The target is TmcE, a protein from Actinomycetes, and the sequence shown may be one domain of it. The binder is an antibody Fv.

Target sequence: MFETLKEVLVDKLEADPEEITPEATVEDAGLDSLSIVELSIILEKDHAIAITDDELLAAPTIGDMARLMEERNAAL

Starting binder: VH: QVKLVQSGAEVKKPGASVKVSCKASGYNIKKLAFAWVRQAPGQGLEWIGEIDPKDGETNYAQKFQGRATMTADTSTSTVYMELSSLRSEDTAVYYCARLSELVRLLKVWGQGTTVTVSS VL: DIQMTQSPSSLSASVGDRVTITCQASQDIGKYLNWYQQKPGKAPKLLIYYASRLLSGVPSRFSGSGSGTDYTFTISSLQPEDIATYYCQQGYSSSLTFGGGTKVEIK

The two are predicted to dock like this:
Amino acid sequence: MFETLKEVLVDKLEADPEEITPEATVEDAGLDSLSIVELSIILEKDHAIAITDDELLAAPTIGDMARLMEERNAAL
Amino acid sequence: QVKLVQSGAEVKKPGASVKVSCKASGYNIKKLAFAWVRQAPGQGLEWIGEIDPKDGETNYAQKFQGRATMTADTSTSTVYMELSSLRSEDTAVYYCARLSELVRLLKVWGQGTTVTVSS
Amino acid sequence: DIQMTQSPSSLSASVGDRVTITCQASQDIGKYLNWYQQKPGKAPKLLIYYASRLLSGVPSRFSGSGSGTDYTFTISSLQPEDIATYYCQQGYSSSLTFGGGTKVEIK
């Protein structure tokens, strides 16, 4: 899921690929609260993964967001 | 987070123009688009149009086509909306808001600029 | 343009009441429907996006539902601080449009 998340962040949200690491925070990645709202909708619409912006913001790092995506994708 | 600060109140006569500014400040904003929305006294919200400062592309509501002009100065992180040929029904509070082009919502709003058109 | 018909235009309710506001689009808008709260003298504030997603920091008494053309905004237990005007807004088309607003008052 991390590579999928990185592709979304870089391709859709114009994040710098060098800033997207499993250890990066939202701030390290150059993302703001609107970017996280956009991410939430993209994940549901394009990847069938239902995660709210509140849940994404609660994750400490981009790697933690990817783990949450794995959990939600597995919970069918 | 992104913060939007608008220029002060304006009083104009019919037939004049007004130019409202909206200065954006915030951390690590990679893509910014802006909408302008107005609200006449006691009335609802009315979308005027939007601008993408990256390329200066604009989209105006049909009602405002030919009267509204939106511009951006990326060096100062400021967008502008100019409304020409003012009439009394243009009296309103004018808001700028950060627009998500991807999902088309308005999350961060400026404080509003009151424009009064009176003789 | 996509027309947004919001009902009612105003309502009066007691603290603790369930409040329901509806919004009907003139065409299918694919859940691209947002709800805003506006208190007197203030800019609007986004509460709900994508029909049912509660924005981070918004109280859980607010909710939204719907799909296609018909959307609903609910306050499960009205509080005094919820006195405001509420607007729906479609984000499906290139021309954003708002509902006419619903003024909510305490009885």

The site is largely helical, with hydrophobic L34, V37 and I41 bordered by S33, S40, K45 and the acidic D32, E38, E44, D53 and D54. Binder residues are marked VH or VL, and all others are the target's. Numbering is sequential along each chain.

Every structure and effect on binding here is a computed estimate, not a measurement. Each trial is compared with the parent sequence, the best design so far, which stays in place unless stated otherwise.

## Trial 1

VL S56, in CDR-L2, hydrogen-bonds to D54 and, through its backbone, to D53. What would you expect VL S56->T to do to binding strength?

Prediction: Probably nothing. Threonine keeps the backbone bond and gains another to D53 while losing D54, perhaps an even trade.

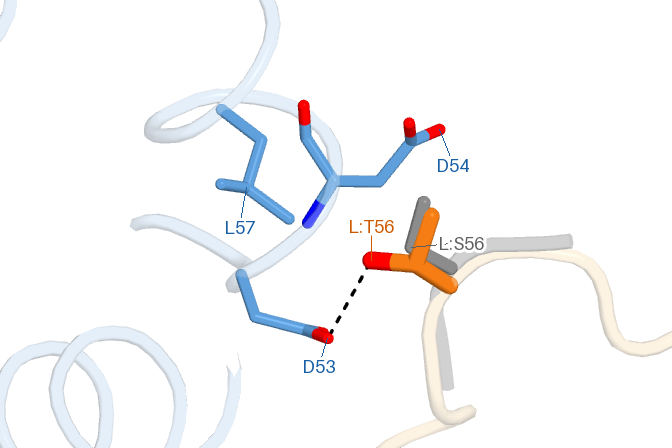
VL S56->T beside target D53 and D54, with the old side chain gray, the new one orange and target residues blue. Dashes in these pictures mark polar contacts in a single prediction; the description keeps to bonds found in a majority of the models.

## Trial 2

VH L102, in CDR-H3, grazes K12, L13, E38 and I42, while VL L54, in CDR-L2, grazes D53. Would you expect VH L102->F + VL L54->F to destabilise the complex?

Prediction: Yes, likely severely. No reliable binding arrangement emerges. Either ring might crowd its loop, but the faint original contacts explain little.

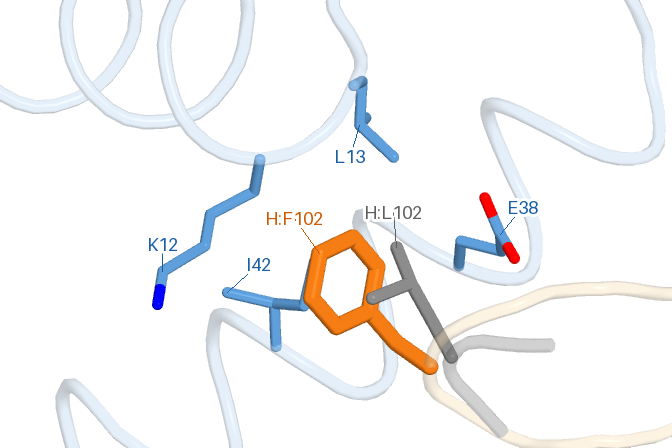
VH L102->F with target K12, L13, E38 and I42.

## Trial 3

VL R53, in CDR-L2, forms a salt bridge with E44 and hydrogen-bonds to S40 and the I51 backbone. What does VL R53->Y do to the strength of the complex?

Prediction: It strengthens it, and this becomes the parent sequence. Tyrosine hydrogen-bonds to E44 and lies against E44 and T52. VH L102 also settles against I42, and VL Y49 against S40. A closer overall fit may outweigh the lost salt bridge.

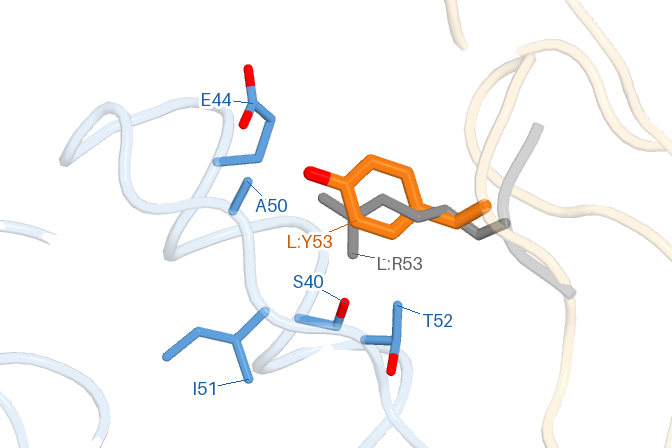
VL R53->Y with target S40, E44, I51 and T52.

## Trial 4

VL Y49, a framework residue, rests against V37, S40, I41 and D53, hydrogen-bonding to S40 and to D53's side chain and backbone. Would the VL Y49->H variant outcompete the parent sequence?

Prediction: No, plausibly it would lose badly. The model cannot place it with confidence. Histidine is probably too short to reproduce tyrosine's hydrogen bonds.

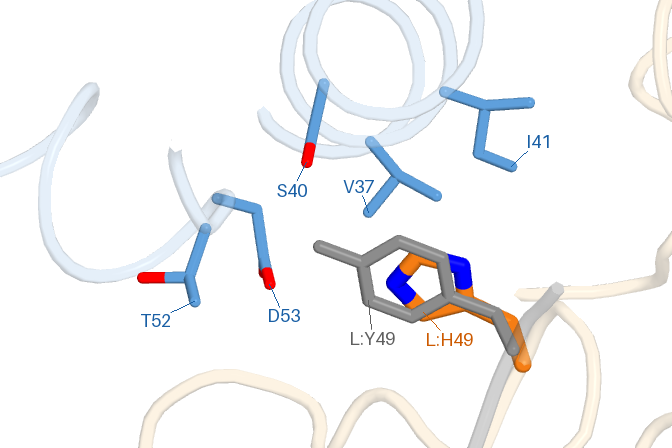
VL Y49->H with target V37, S40, I41 and D53.

## Trial 5

VH L105, in CDR-H3, brushes L34, V37 and I41. VL Y53 hydrogen-bonds to E44 and leans on T52. How would you expect VH L105->N + VL Y53->N to affect binding?

Prediction: Probably weaken it greatly. No dependable pose is found. A polar amide may suit the hydrophobic patch beside VH L105 poorly, though the two mutations cannot be separated here.

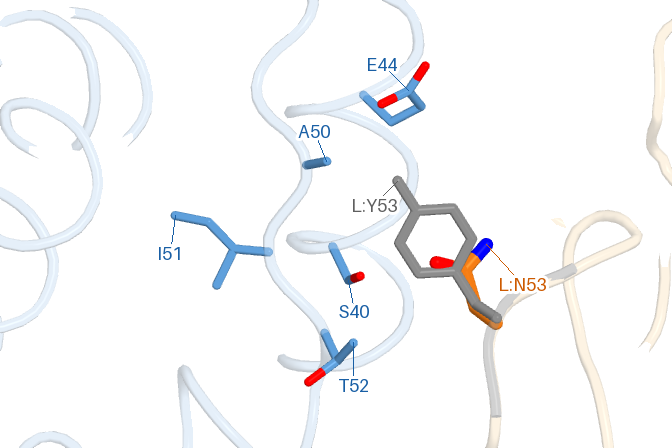
VL Y53->N, laid onto the earlier design's pose, with target S40, E44 and T52.

## Trial 6

VL S56 still hydrogen-bonds to D53 and D54. Would you expect VL S56->D to destabilise the complex?

Prediction: Yes, likely to a large degree. The binder's position becomes uncertain. A carboxylate facing these aspartates is presumably repelled, whereas the neutral hydroxyl of serine or threonine can donate a hydrogen bond.

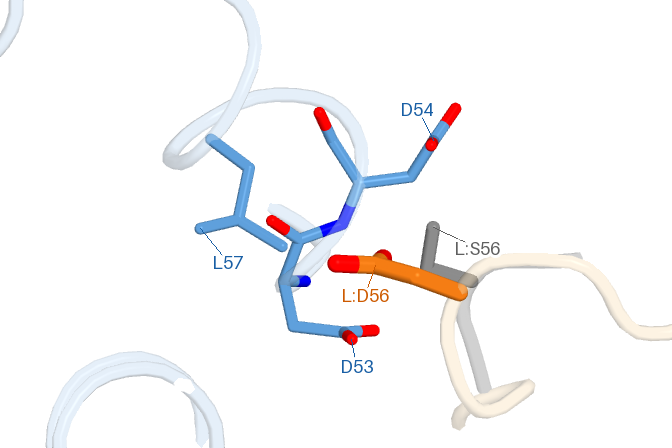
VL S56->D, laid onto the earlier design's pose, with target D53 and D54.

## Trial 7

VL Y50, in CDR-L2, lies against I41 and E44, and VL S56 bonds to D53 and D54. What does VL Y50->R + VL S56->L do to the strength of the complex?

Prediction: It weakens it sharply. No convincing complex is modelled. Arginine may cover I41 poorly, and leucine offers the aspartates no hydroxyl. Either could be responsible.

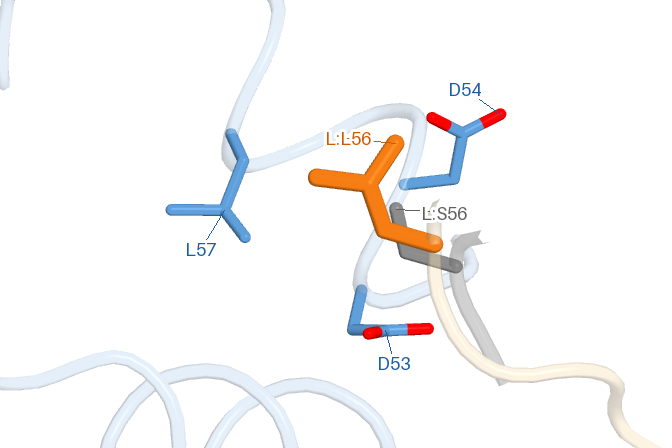
VL S56->L with target D53, D54 and L57.

## Trial 8

VH V103, in CDR-H3, touches I41, while VL Y49 spans V37, S40, I41 and D53. Would VH V103->F + VL Y49->S outcompete the parent sequence?

Prediction: No, plausibly it would lose. Phenylalanine reaches E38, I41 and I42, and its backbone bonds to E38, but serine only skims I41. VH K107 also loses S33, and VH E101 nears the like-charged E14. The missing tyrosine may cost more than the new ring supplies.

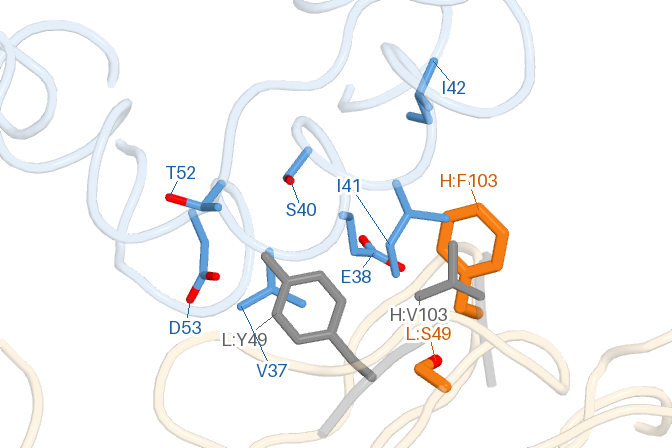
VH V103->F + VL Y49->S with target V37, E38, S40, I41, I42 and D53.

## Trial 9

VH L102 now contacts E38 and I42. VH K107, also in CDR-H3, hydrogen-bonds to S33 and runs along L34 and V37. What would you expect of VH L102->M + VH K107->R?

Prediction: Probably much weaker binding. Methionine keeps only I42. Arginine retains L34 and forms a salt bridge with D32, but leaves S33 and V37. The bridge seemingly cannot repay the combined losses.

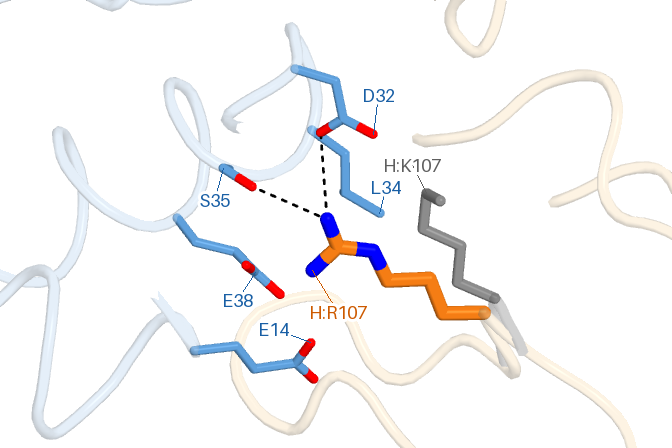
VH K107->R with target D32, L34 and E38, the old binder laid onto the new pose.

## Trial 10

VH K107 bonds to S33 beside L34 and V37, and VL Y50 covers I41 and E44. Would you expect VH K107->W + VL Y50->G to destabilise the complex?

Prediction: Yes, the complex is likely destabilised. Tryptophan keeps lysine's neighbours but not its hydrogen bond, and glycine makes no lasting contact. Either loss could contribute.

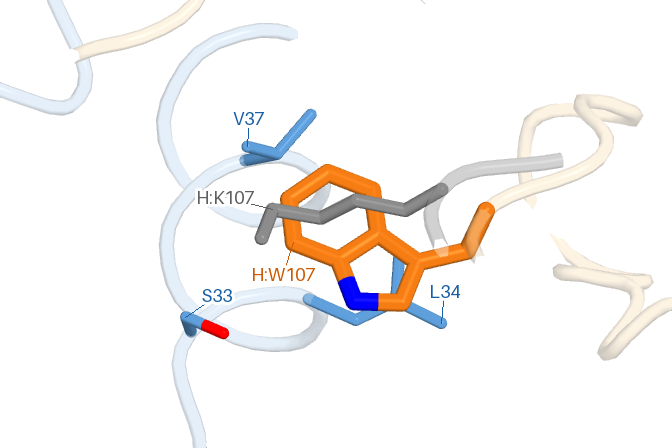
VH K107->W with target S33, L34 and V37.

## Trial 11

VL Y49 hydrogen-bonds to S40 and D53, and VL S56 to D53 and D54. What does VL Y49->F + VL S56->Y do to the strength of the complex?

Prediction: It weakens it greatly. No trustworthy pose results. One mutation removes a hydroxyl and the other moves one far outward on a bulky ring, so both may disturb the bonding around D53.

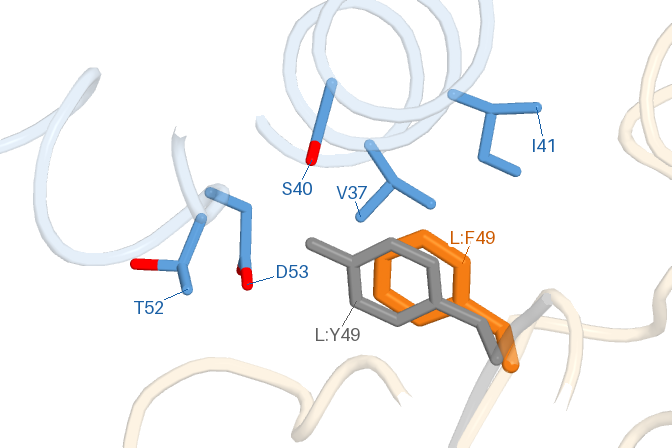
VL Y49->F, laid onto the earlier design's pose, with target V37, S40, I41 and D53.

## Trial 12

VL Y50 rests on I41 and E44, while VL L54 only brushes D53. Would VL Y50->I + VL L54->N outcompete the parent sequence?

Prediction: No, plausibly it would fall behind. Isoleucine keeps I41 but misses E44, and asparagine stays peripheral. VL Y32 loses K45, and VL Y49 its bond to S40. The smaller side chain at VL 50 may loosen this region, though it is not tested alone.

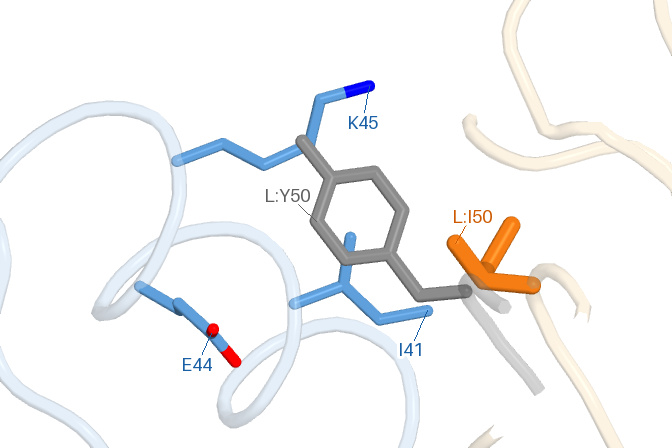
VL Y50->I with target I41, E44 and K45.

## Trial 13

VH K107 bonds to S33 and contacts L34 and V37, and VL L54 skims D53. How would you expect VH K107->Y + VL L54->P to change binding?

Prediction: Probably strengthen it greatly, so both mutations enter the parent sequence. Tyrosine hydrogen-bonds to S33 and lies against S33 and L34, while proline grazes T52 and D53. Tyrosine may help by pairing a ring with the bond that arginine and tryptophan lacked, and proline may stiffen CDR-L2. The contacts alone do not explain so large a gain, and neither mutation can take sole credit.

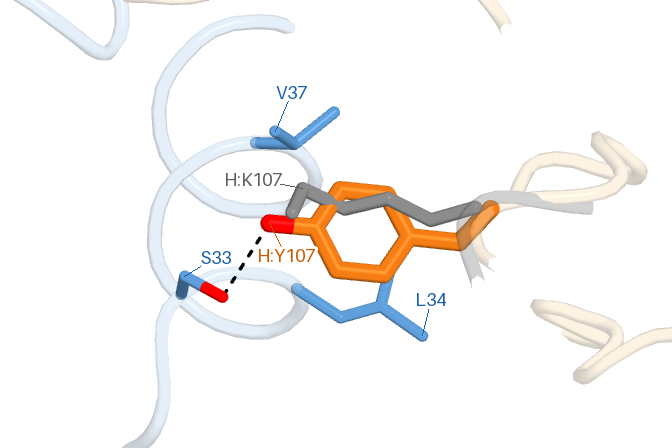
VH K107->Y with target S33, L34 and V37.

## Trial 14

VL Y49 still lies across V37 and I41 and hydrogen-bonds to S40 and D53. Would you expect VL Y49->F alone to destabilise the complex?

Prediction: Yes, likely severely. Phenylalanine touches the same residues but makes none of the hydrogen bonds. Only the hydroxyl differs, so it appears crucial, consistent with the histidine and serine variants.

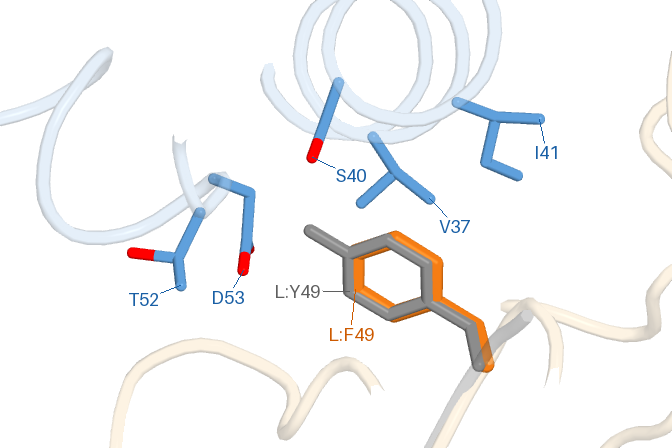
VL Y49->F with target V37, S40, I41 and D53.

## Trial 15

VL Y32, in CDR-L1, leans on K45. VL Y53 hydrogen-bonds to E44 and contacts I51 and T52. What does VL Y32->E + VL Y53->N do to the strength of the complex?

Prediction: It strengthens it, and both mutations are kept. Glutamate forms a salt bridge with K45, and asparagine preserves the E44 bond. VL K31 also pairs with E44, VL Y50 reaches K45, and VH V103 reaches E38. Complementary charges may explain the gain. Since asparagine is tolerated here, VH L105->N becomes the likelier cause in trial 5, although the parent sequences differ.

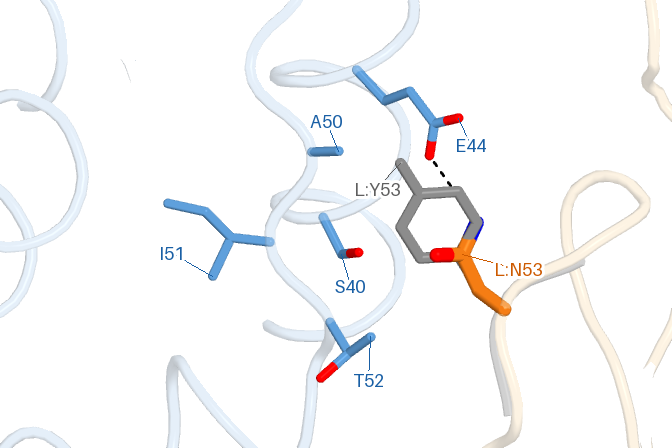
VL Y53->N with target S40, E44, I51 and T52.

## What this target wants

The best design carries VH K107->Y + VL Y32->E + VL R53->N + VL L54->P. It has a confidently modelled interface and is predicted to bind far better than the starting binder.

Final binder: VH: QVKLVQSGAEVKKPGASVKVSCKASGYNIKKLAFAWVRQAPGQGLEWIGEIDPKDGETNYAQKFQGRATMTADTSTSTVYMELSSLRSEDTAVYYCARLSELVRLLYVWGQGTTVTVSS VL: DIQMTQSPSSLSASVGDRVTITCQASQDIGKELNWYQQKPGKAPKLLIYYASNPLSGVPSRFSGSGSGTDYTFTISSLQPEDIATYYCQQGYSSSLTFGGGTKVEIK

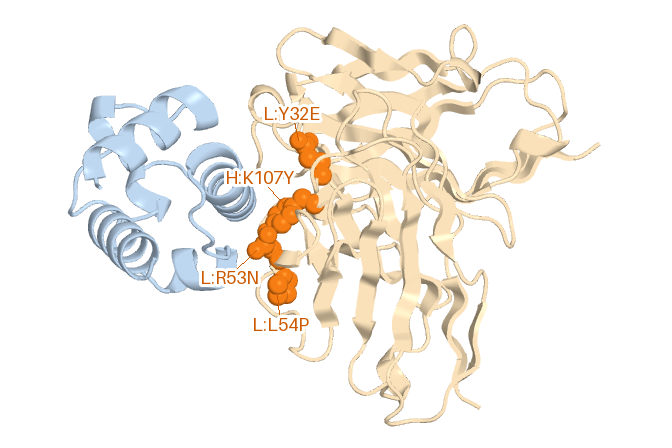
The whole final complex, with the target pale blue, the binder pale orange and side chains that differ from the start as orange spheres.

The predictions favor tyrosine at VL 49, with its ring over V37 and I41 and its hydroxyl bonded to S40 and D53. VL 56 suits a small hydroxyl side chain beside D53 and D54. VL 50 fares best as tyrosine, although its replacements all come with other mutations. Around E44 and K45, the favored arrangement is lysine at VL 31, glutamate at VL 32 and a neutral hydrogen-bonding residue at VL 53.

In CDR-H3, VH R98 pairs with D32, VH S100 bonds to E38, and hydrophobic VH L102, V103 and L105 face the helical surface. Tyrosine at VH 107, bonded to S33, is favored in combination with proline at VL 54.

The predictions argue most directly against removing the VL Y49 hydroxyl or placing negative charge at VL 56. Paired mutations also suggest avoiding bulk at VL 56, a smaller residue at VL 50, a polar one at VH 105, and losing the hydrogen bond from VH 107 to S33.